# Editing a minibinder against a DUF3224 protein

A tryptophan on one of the target's strands marked this site, flanked by tyrosines and flexible-looking, glycine-rich loops. The target was a DUF3224 domain-containing protein from Actinomycetes, and the binder was a helical protein of 68 residues. All structures and binding effects were computed rather than measured, and could be mistaken.

Target: MTNTFTMRTWDEKVVSGPEDGPRYAHAHATFTYSGLIEGESACDYLLYYPGEGYTGSPQTAPGFERIEGSVDGRKGSFVIRHDVAYGADGIRGTFTVVEGSGTGELAGLSGTGTIGGVSETVNYTFDHRL

Starting binder: SNKRIARKMKKRIDELAGKMSPEDLAEVLGKFEAFKEAAREQEKGGKSKVSPPMLYNEIMAILEKAAQ

Here is the predicted structure of the unmutated complex.
Amino acid sequence: MTNTFTMRTWDEKVVSGPEDGPRYAHAHATFTYSGLIEGESACDYLLYYPGEGYTGSPQTAPGFERIEGSVDGRKGSFVIRHDVAYGADGIRGTFTVVEGSGTGELAGLSGTGTIGGVSETVNYTFDHRL
Amino acid sequence: SNKRIARKMKKRIDELAGKMSPEDLAEVLGKFEAFKEAAREQEKGGKSKVSPPMLYNEIMAILEKAAQ
Repeated sequence: MTNTFTMRTWDEKVVSGPEDGPRYAHAHATFTYSGLIEGESACDYLLYYPGEGYTGSPQTAPGFERIEGSVDGRKGSFVIRHDVAYGADGIRGTFTVVEGSGTGELAGLSGTGTIGGVSETVNYTFDHRL
Repeated sequence: SNKRIARKMKKRIDELAGKMSPEDLAEVLGKFEAFKEAAREQEKGGKSKVSPPMLYNEIMAILEKAAQ
């Protein structure tokens, strides 16, 4: 079983600071999950760019992601909190299930995971408990 | 905003084209086209299928390796 997610859409806008200098941007992204997690999600990141363009960007990308579908065959929804970074080796980071966010068969879901990859397809791990 | 970034990237790609393998050059050119398309979609207020910052970082990683 290969645990991956892929991006479907990315919608980014500057919410503070000048367009061509130091700024914060909100990105609303949607993903499709396969493997242990199956389903669709929407994630909202706050991105910090220290200067013009994407040079040095973004050193961290905190975000919250709502996932709707299943975990190991149990249906429902849940929210994870991301702590990810961008670098020369692509995206890398961790995530944690927000306590109390699970619905349906995922009520009480907790856990943590990792992500990593380049390009449009990201690998993940998820160590969960119900 | 992304037009200026794209012009700087194209200049850098052209400078390093001879130092890349054919495979790396093809990858950079393909990702650069995707970057330009994503930037055009965002300028129209639409959504893109790729993240401009992710594509930028991926392209720059290949270019930096070629410059060494």

The binder's first helix lay along target E52 to Y54, its loop ran past the tryptophan, W10, and its third helix reached target Y86 and V118. Each mutant was compared with the parent sequence, the best design up to that point.

## N to Q at position 2, R to F at position 4, F to I at position 35

Adding these edits was predicted to make little difference. Binder positions 2 and 35 lost contact with target Y54, and F4 packed against target E52 in place of a salt bridge. The original contacts appeared dispensable.

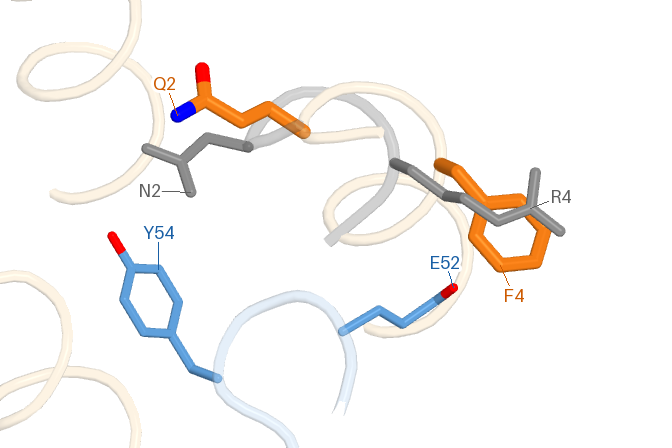
R to F at position 4 and N to Q at position 2 near target E52 and Y54, with old side chains gray, new ones orange and the target blue. In every panel, a dashed line is a polar contact in that particular model; the text follows the consensus of the predictions, so the two can differ.

## K to P at position 8, K to E at position 47, A to V at position 61

These edits had no clear consequence for predicted binding. P8 gave up the first helix's other salt bridge to target E52. In the loop, E47 still touched target T9 and D11 despite its reversed charge, and V61 still met target A88.

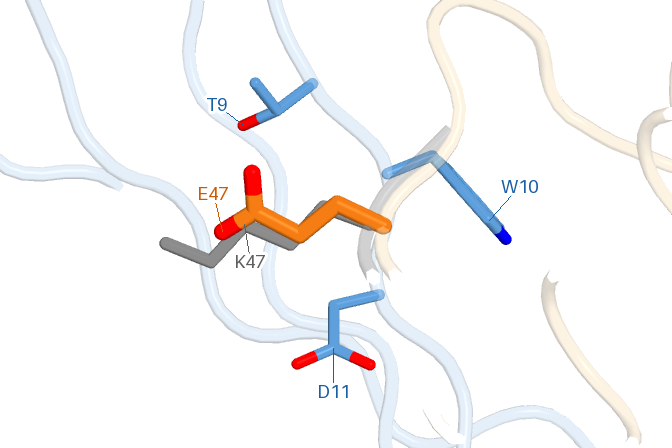
K to E at position 47 beside target T9, W10 and D11.

## Y to Q at position 56

Here glutamine lowered predicted binding. The third-helix tyrosine had packed against target Y54 and T55 and hydrogen-bonded to T55. The mutant could not be placed reliably, suggesting that this parent depended on the ring.

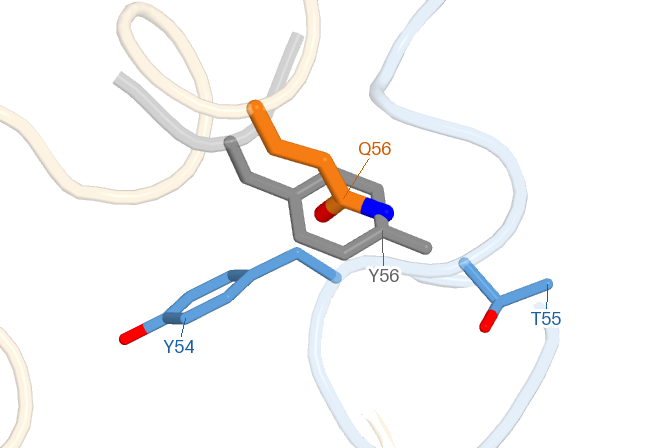
Y to Q at position 56 beside target Y54 and T55.

## Q to A at position 42, K to R at position 49, M to N at position 54

This combination was computed to be unfavorable, and its binding mode was uncertain. Binder Q42 and K49 had only grazed the target, whereas M54 had rested on target Y86. A polar amide might suit that aromatic neighbor poorly, but it was not tested alone.

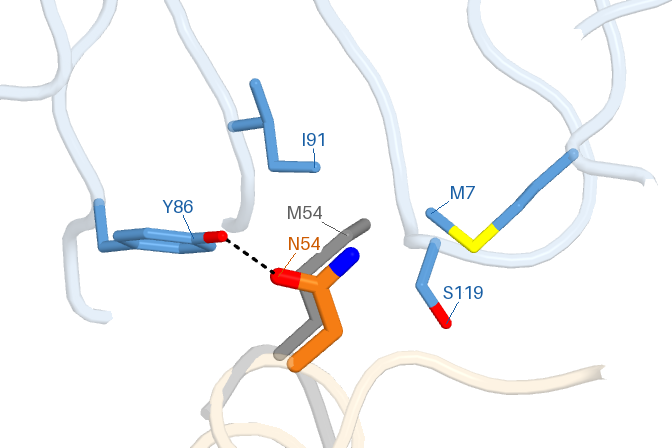
M to N at position 54 among target M7, Y86, I91 and S119.

## Q to F at position 42, N to L at position 57, E to D at position 58

With these edits in place, predicted binding was weaker, and no reliable complex emerged. Binder Q42 and N57 had been marginal, while E58 had touched target V118 and bonded to the S119 backbone. The shorter aspartate might have fallen short, though any of the edits could have contributed.

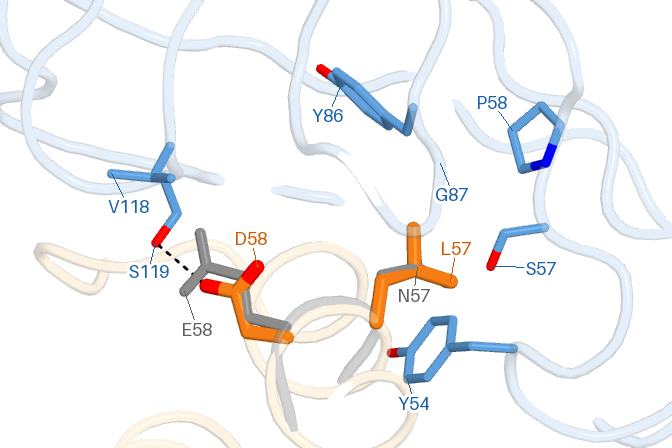
N to L at position 57 and E to D at position 58 near target Y54, Y86, V118 and S119.

## S to D at position 51

Adding aspartate was predicted to make binding much weaker. The loop serine had nestled against target M7 and W10. The mutant's placement was uncertain, but a carboxylate would plausibly be costly to bury between nonpolar side chains.

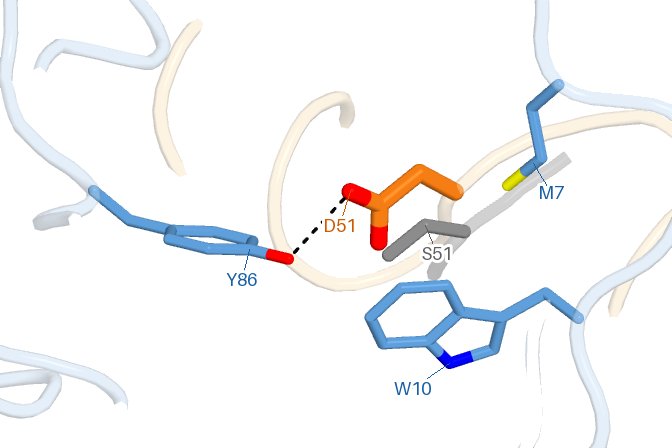
S to D at position 51 near target M7, W10 and Y86.

## S to P at position 48, N to F at position 57

The pair brought no clear change in predicted binding. P48 kept the backbone-to-backbone hydrogen bond with target W10 but lost serine's additional bond. F57 packed against target Y54, Q59 and Y86, perhaps offset by binder K47 leaving target T9 and Y56 losing its bond to target T55.

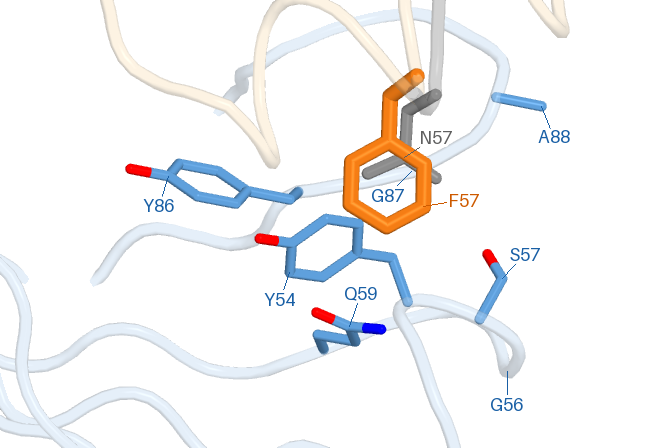
N to F at position 57 near target Y54, Q59 and Y86.

## N to M at position 57

Here methionine kept predicted binding steady. It merely brushed target S57, so its greasy side chain apparently found little to cover.

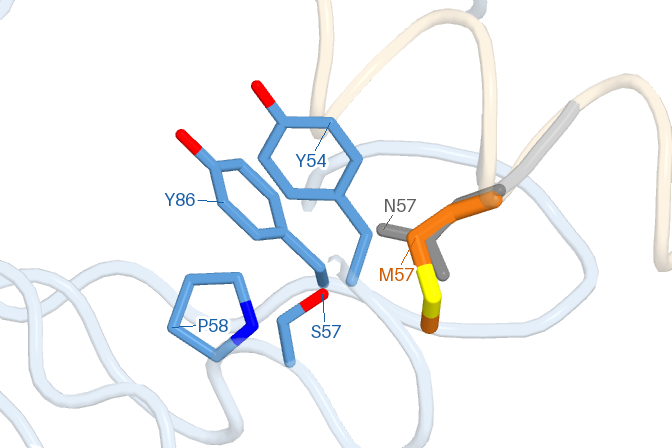
N to M at position 57 near target Y54, S57 and Y86.

## N to S at position 57

Serine was likewise computed to be neutral. It only skimmed target Y86 and G87, remaining as peripheral as asparagine had been.

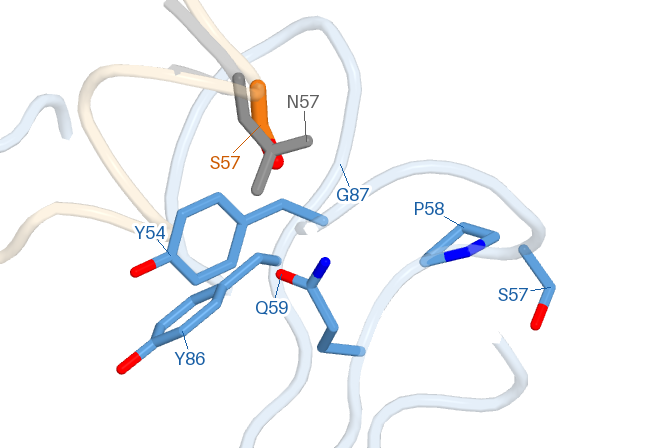
N to S at position 57 near target S57, Y86 and G87.

## S to P at position 51

With proline in place, predicted binding was weaker than the parent's, with no dependable arrangement. Proline is uncharged, so charge could not explain both substitutions here. The spot beside target M7 and W10 probably suited serine's small size or hydrogen bonding.

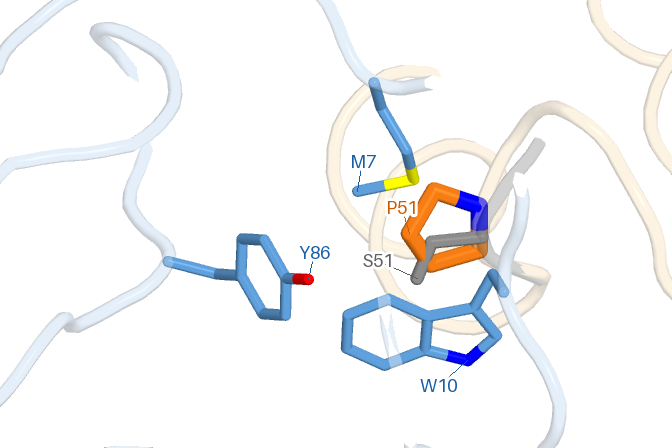
S to P at position 51 near target M7, W10 and Y86.

## K to I at position 8, S to Q at position 48

Adding these edits left expected binding about the same. I8 lost the salt bridge to target E52, and binder K47 slipped off target D11. Q48 preserved the main-chain bond to target W10, which needs no particular side-chain group.

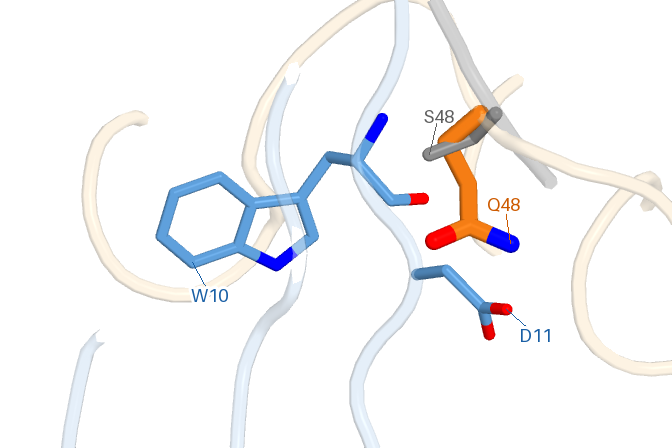
S to Q at position 48 beside target W10 and D11.

## K to E at position 47, S to D at position 51, M to I at position 54

The predicted consequence was a large loss, with no trustworthy complex. D51 had done comparable damage alone, and E47 had been tolerated in another combination. The effect of a branched isoleucine beside target Y86 therefore remained unknown.

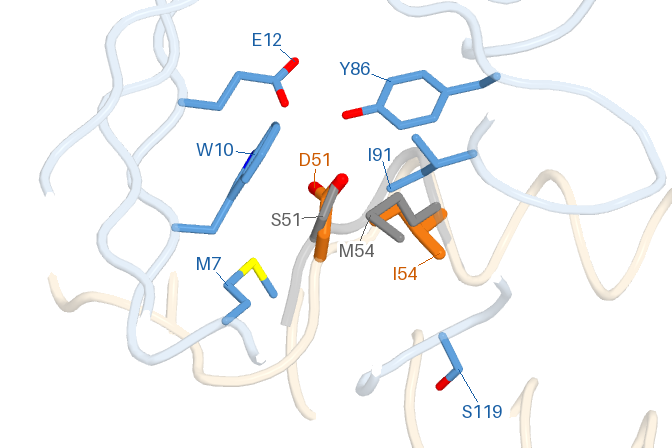
S to D at position 51 and M to I at position 54 near target M7, W10, Y86 and I91.

## N to P at position 57, E to Q at position 58

Here the pair raised predicted binding, and the mutant became the parent sequence. P57 packed against target S57 and G87. Q58 met target G90 and V118, bonding to the V118 backbone where glutamate had used S119. Binder M54 also gained target G90 and V118, although S48 lost its extra bond to target W10. The third helix seemed better seated, but neither edit could be credited alone.

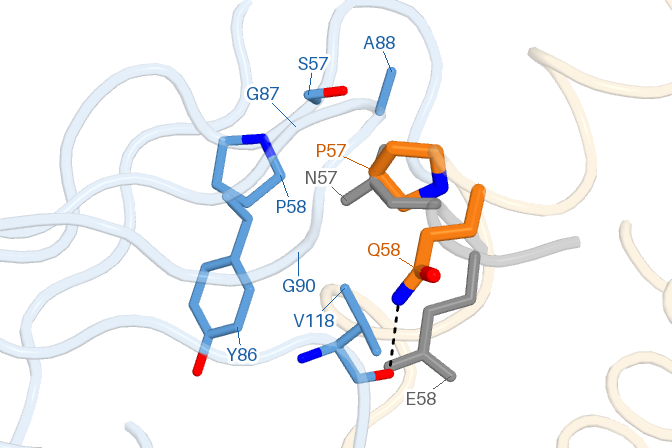
N to P at position 57 and E to Q at position 58 near target S57, G87, G90 and V118.

## P to E at position 53, Q to L at position 58

This pair was computed to be strongly unfavorable, leaving the binder's placement unresolved. P53 had sat among target W10, Y54 and Y86, aromatic rings that suit proline better than a charged group. Leucine also lacked the amide with which Q58 had bonded to target V118. Either edit could have been responsible.

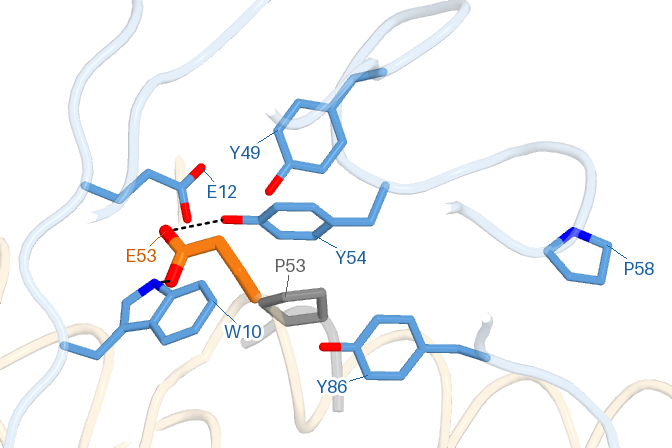
P to E at position 53 among target W10, Y49, Y54 and Y86.

## M to L at position 54

With leucine in place, predicted binding was stronger, and the edit was carried forward. L54 kept methionine's contacts with target Y86, G90, I91 and V118 and added S119 and E120. Binder S51 also gained hydrogen bonds to target E120. The compact, branched side chain probably fitted this pocket better and let the neighboring loop close in.

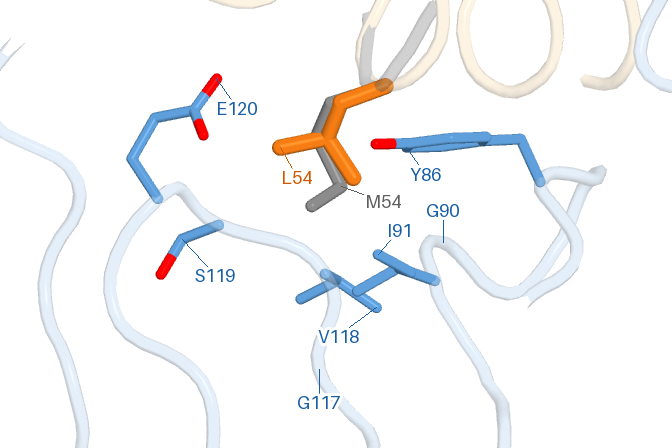
M to L at position 54 among target Y86, I91, V118 and E120.

## L to K at position 54

Adding lysine was predicted to make binding much weaker. It still touched target Y86 and I91 and bonded to the S119 backbone, but lost its packing on G90, V118 and E120. The bonds from binder S51 to target E120 and from Q58 to target V118 also vanished. The pocket apparently needed nonpolar bulk more than a charged tip.

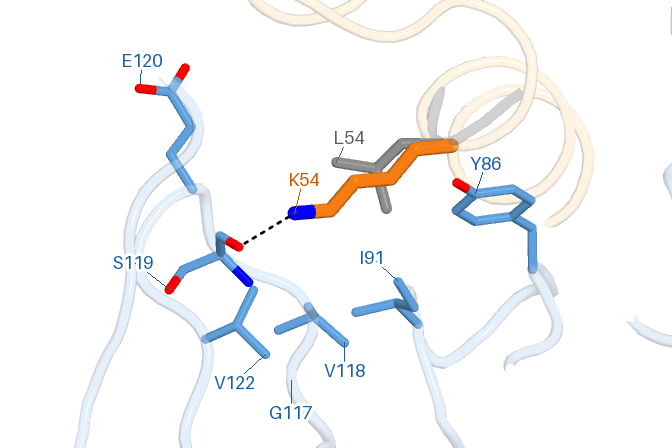
L to K at position 54 among target Y86, I91, V118 and S119.

## Y to Q at position 56, with L54, P57 and Q58 present

This time the edit made little predicted difference. Q56 traded the ring's packing on target G53 and Y54 for a bond to the Y54 backbone, keeping T55, which binder M60 now also touched. The improved anchoring nearby may have made the tyrosine expendable.

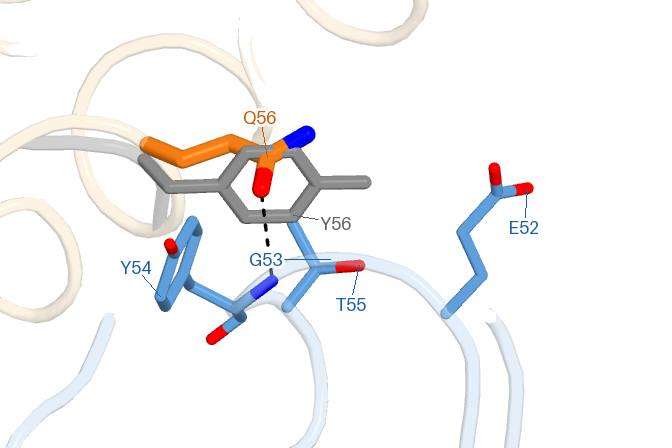
Y to Q at position 56 along target E52 to T55.

## F to W at position 35, S to D at position 48

Here the pair sharply lowered predicted binding. W35 still packed against target Y54, but D48 lost the main-chain bond to target W10, and binder K47 left target D11. Earlier replacements at 48 had kept that bond and been tolerated, which pointed to the loop without clearing the bulkier W35.

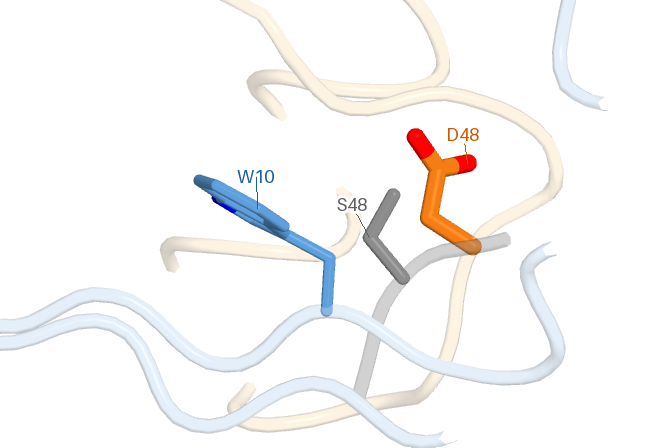
S to D at position 48 beside target W10.

## I to V at position 5, Q to K at position 42, Y to Q at position 56

This combination was computed to be favorable and was kept. V5 added target E52 to its contact with G53, and K42, on the second helix, turned a glancing contact into a hydrogen bond with the target E12 backbone. Q56 and M60 behaved as before. Since Q56 alone had been neutral, the gain probably involved V5, K42 or both.

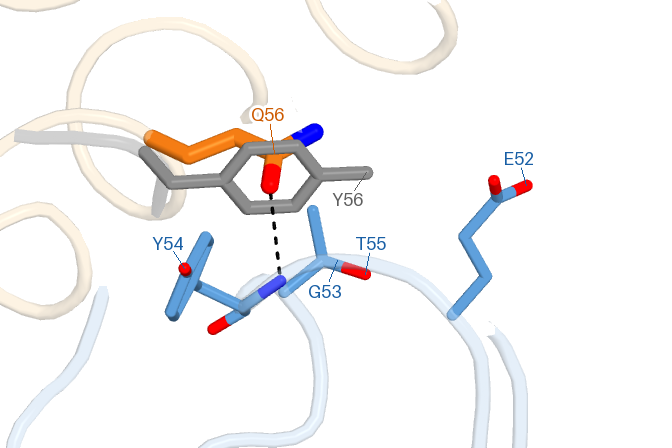
Y to Q at position 56 along target E52 to T55.

## The best design and what the target favored

That mutant was the best overall, carrying V5, K42, L54, Q56, P57 and Q58. It was predicted to bind far better than the start, with a confidently modelled interface.

Final binder: SNKRVARKMKKRIDELAGKMSPEDLAEVLGKFEAFKEAAREKEKGGKSKVSPPLLQPQIMAILEKAAQ

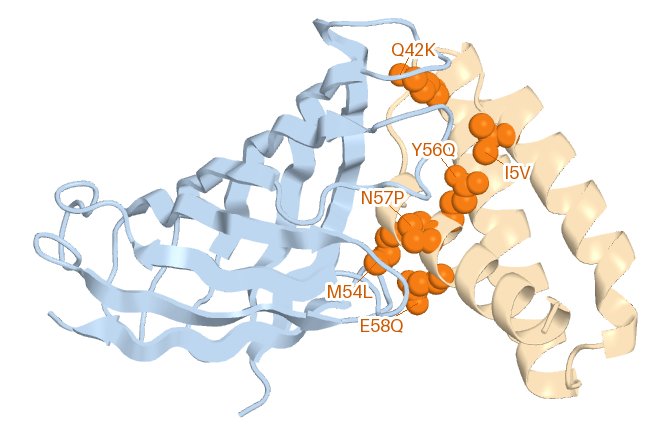
The final complex, with the target pale blue, the binder pale orange and side chains that differ from the start as orange spheres.

The predictions favored an interface centered on binder positions 48 to 58. They preferred leucine at 54 against target Y86 and V118, and serine at 51 between target M7, W10 and E120. The best design also kept proline at 53 among the target's aromatic rings and a main-chain bond from 48 to target W10. P57 with Q58 suited the target surface around G87 and V118, and V5 with K42 and Q56 added a further gain. The salt bridges to target E52 appeared optional.

The predictions argued against aspartate or proline at 51, lysine at 54, and replacing Y56 with glutamine before the third helix had been improved. Aspartate at 48, glutamate at 53, asparagine at 54, and aspartate or leucine at 58 were also suspect, though each was seen only alongside other edits.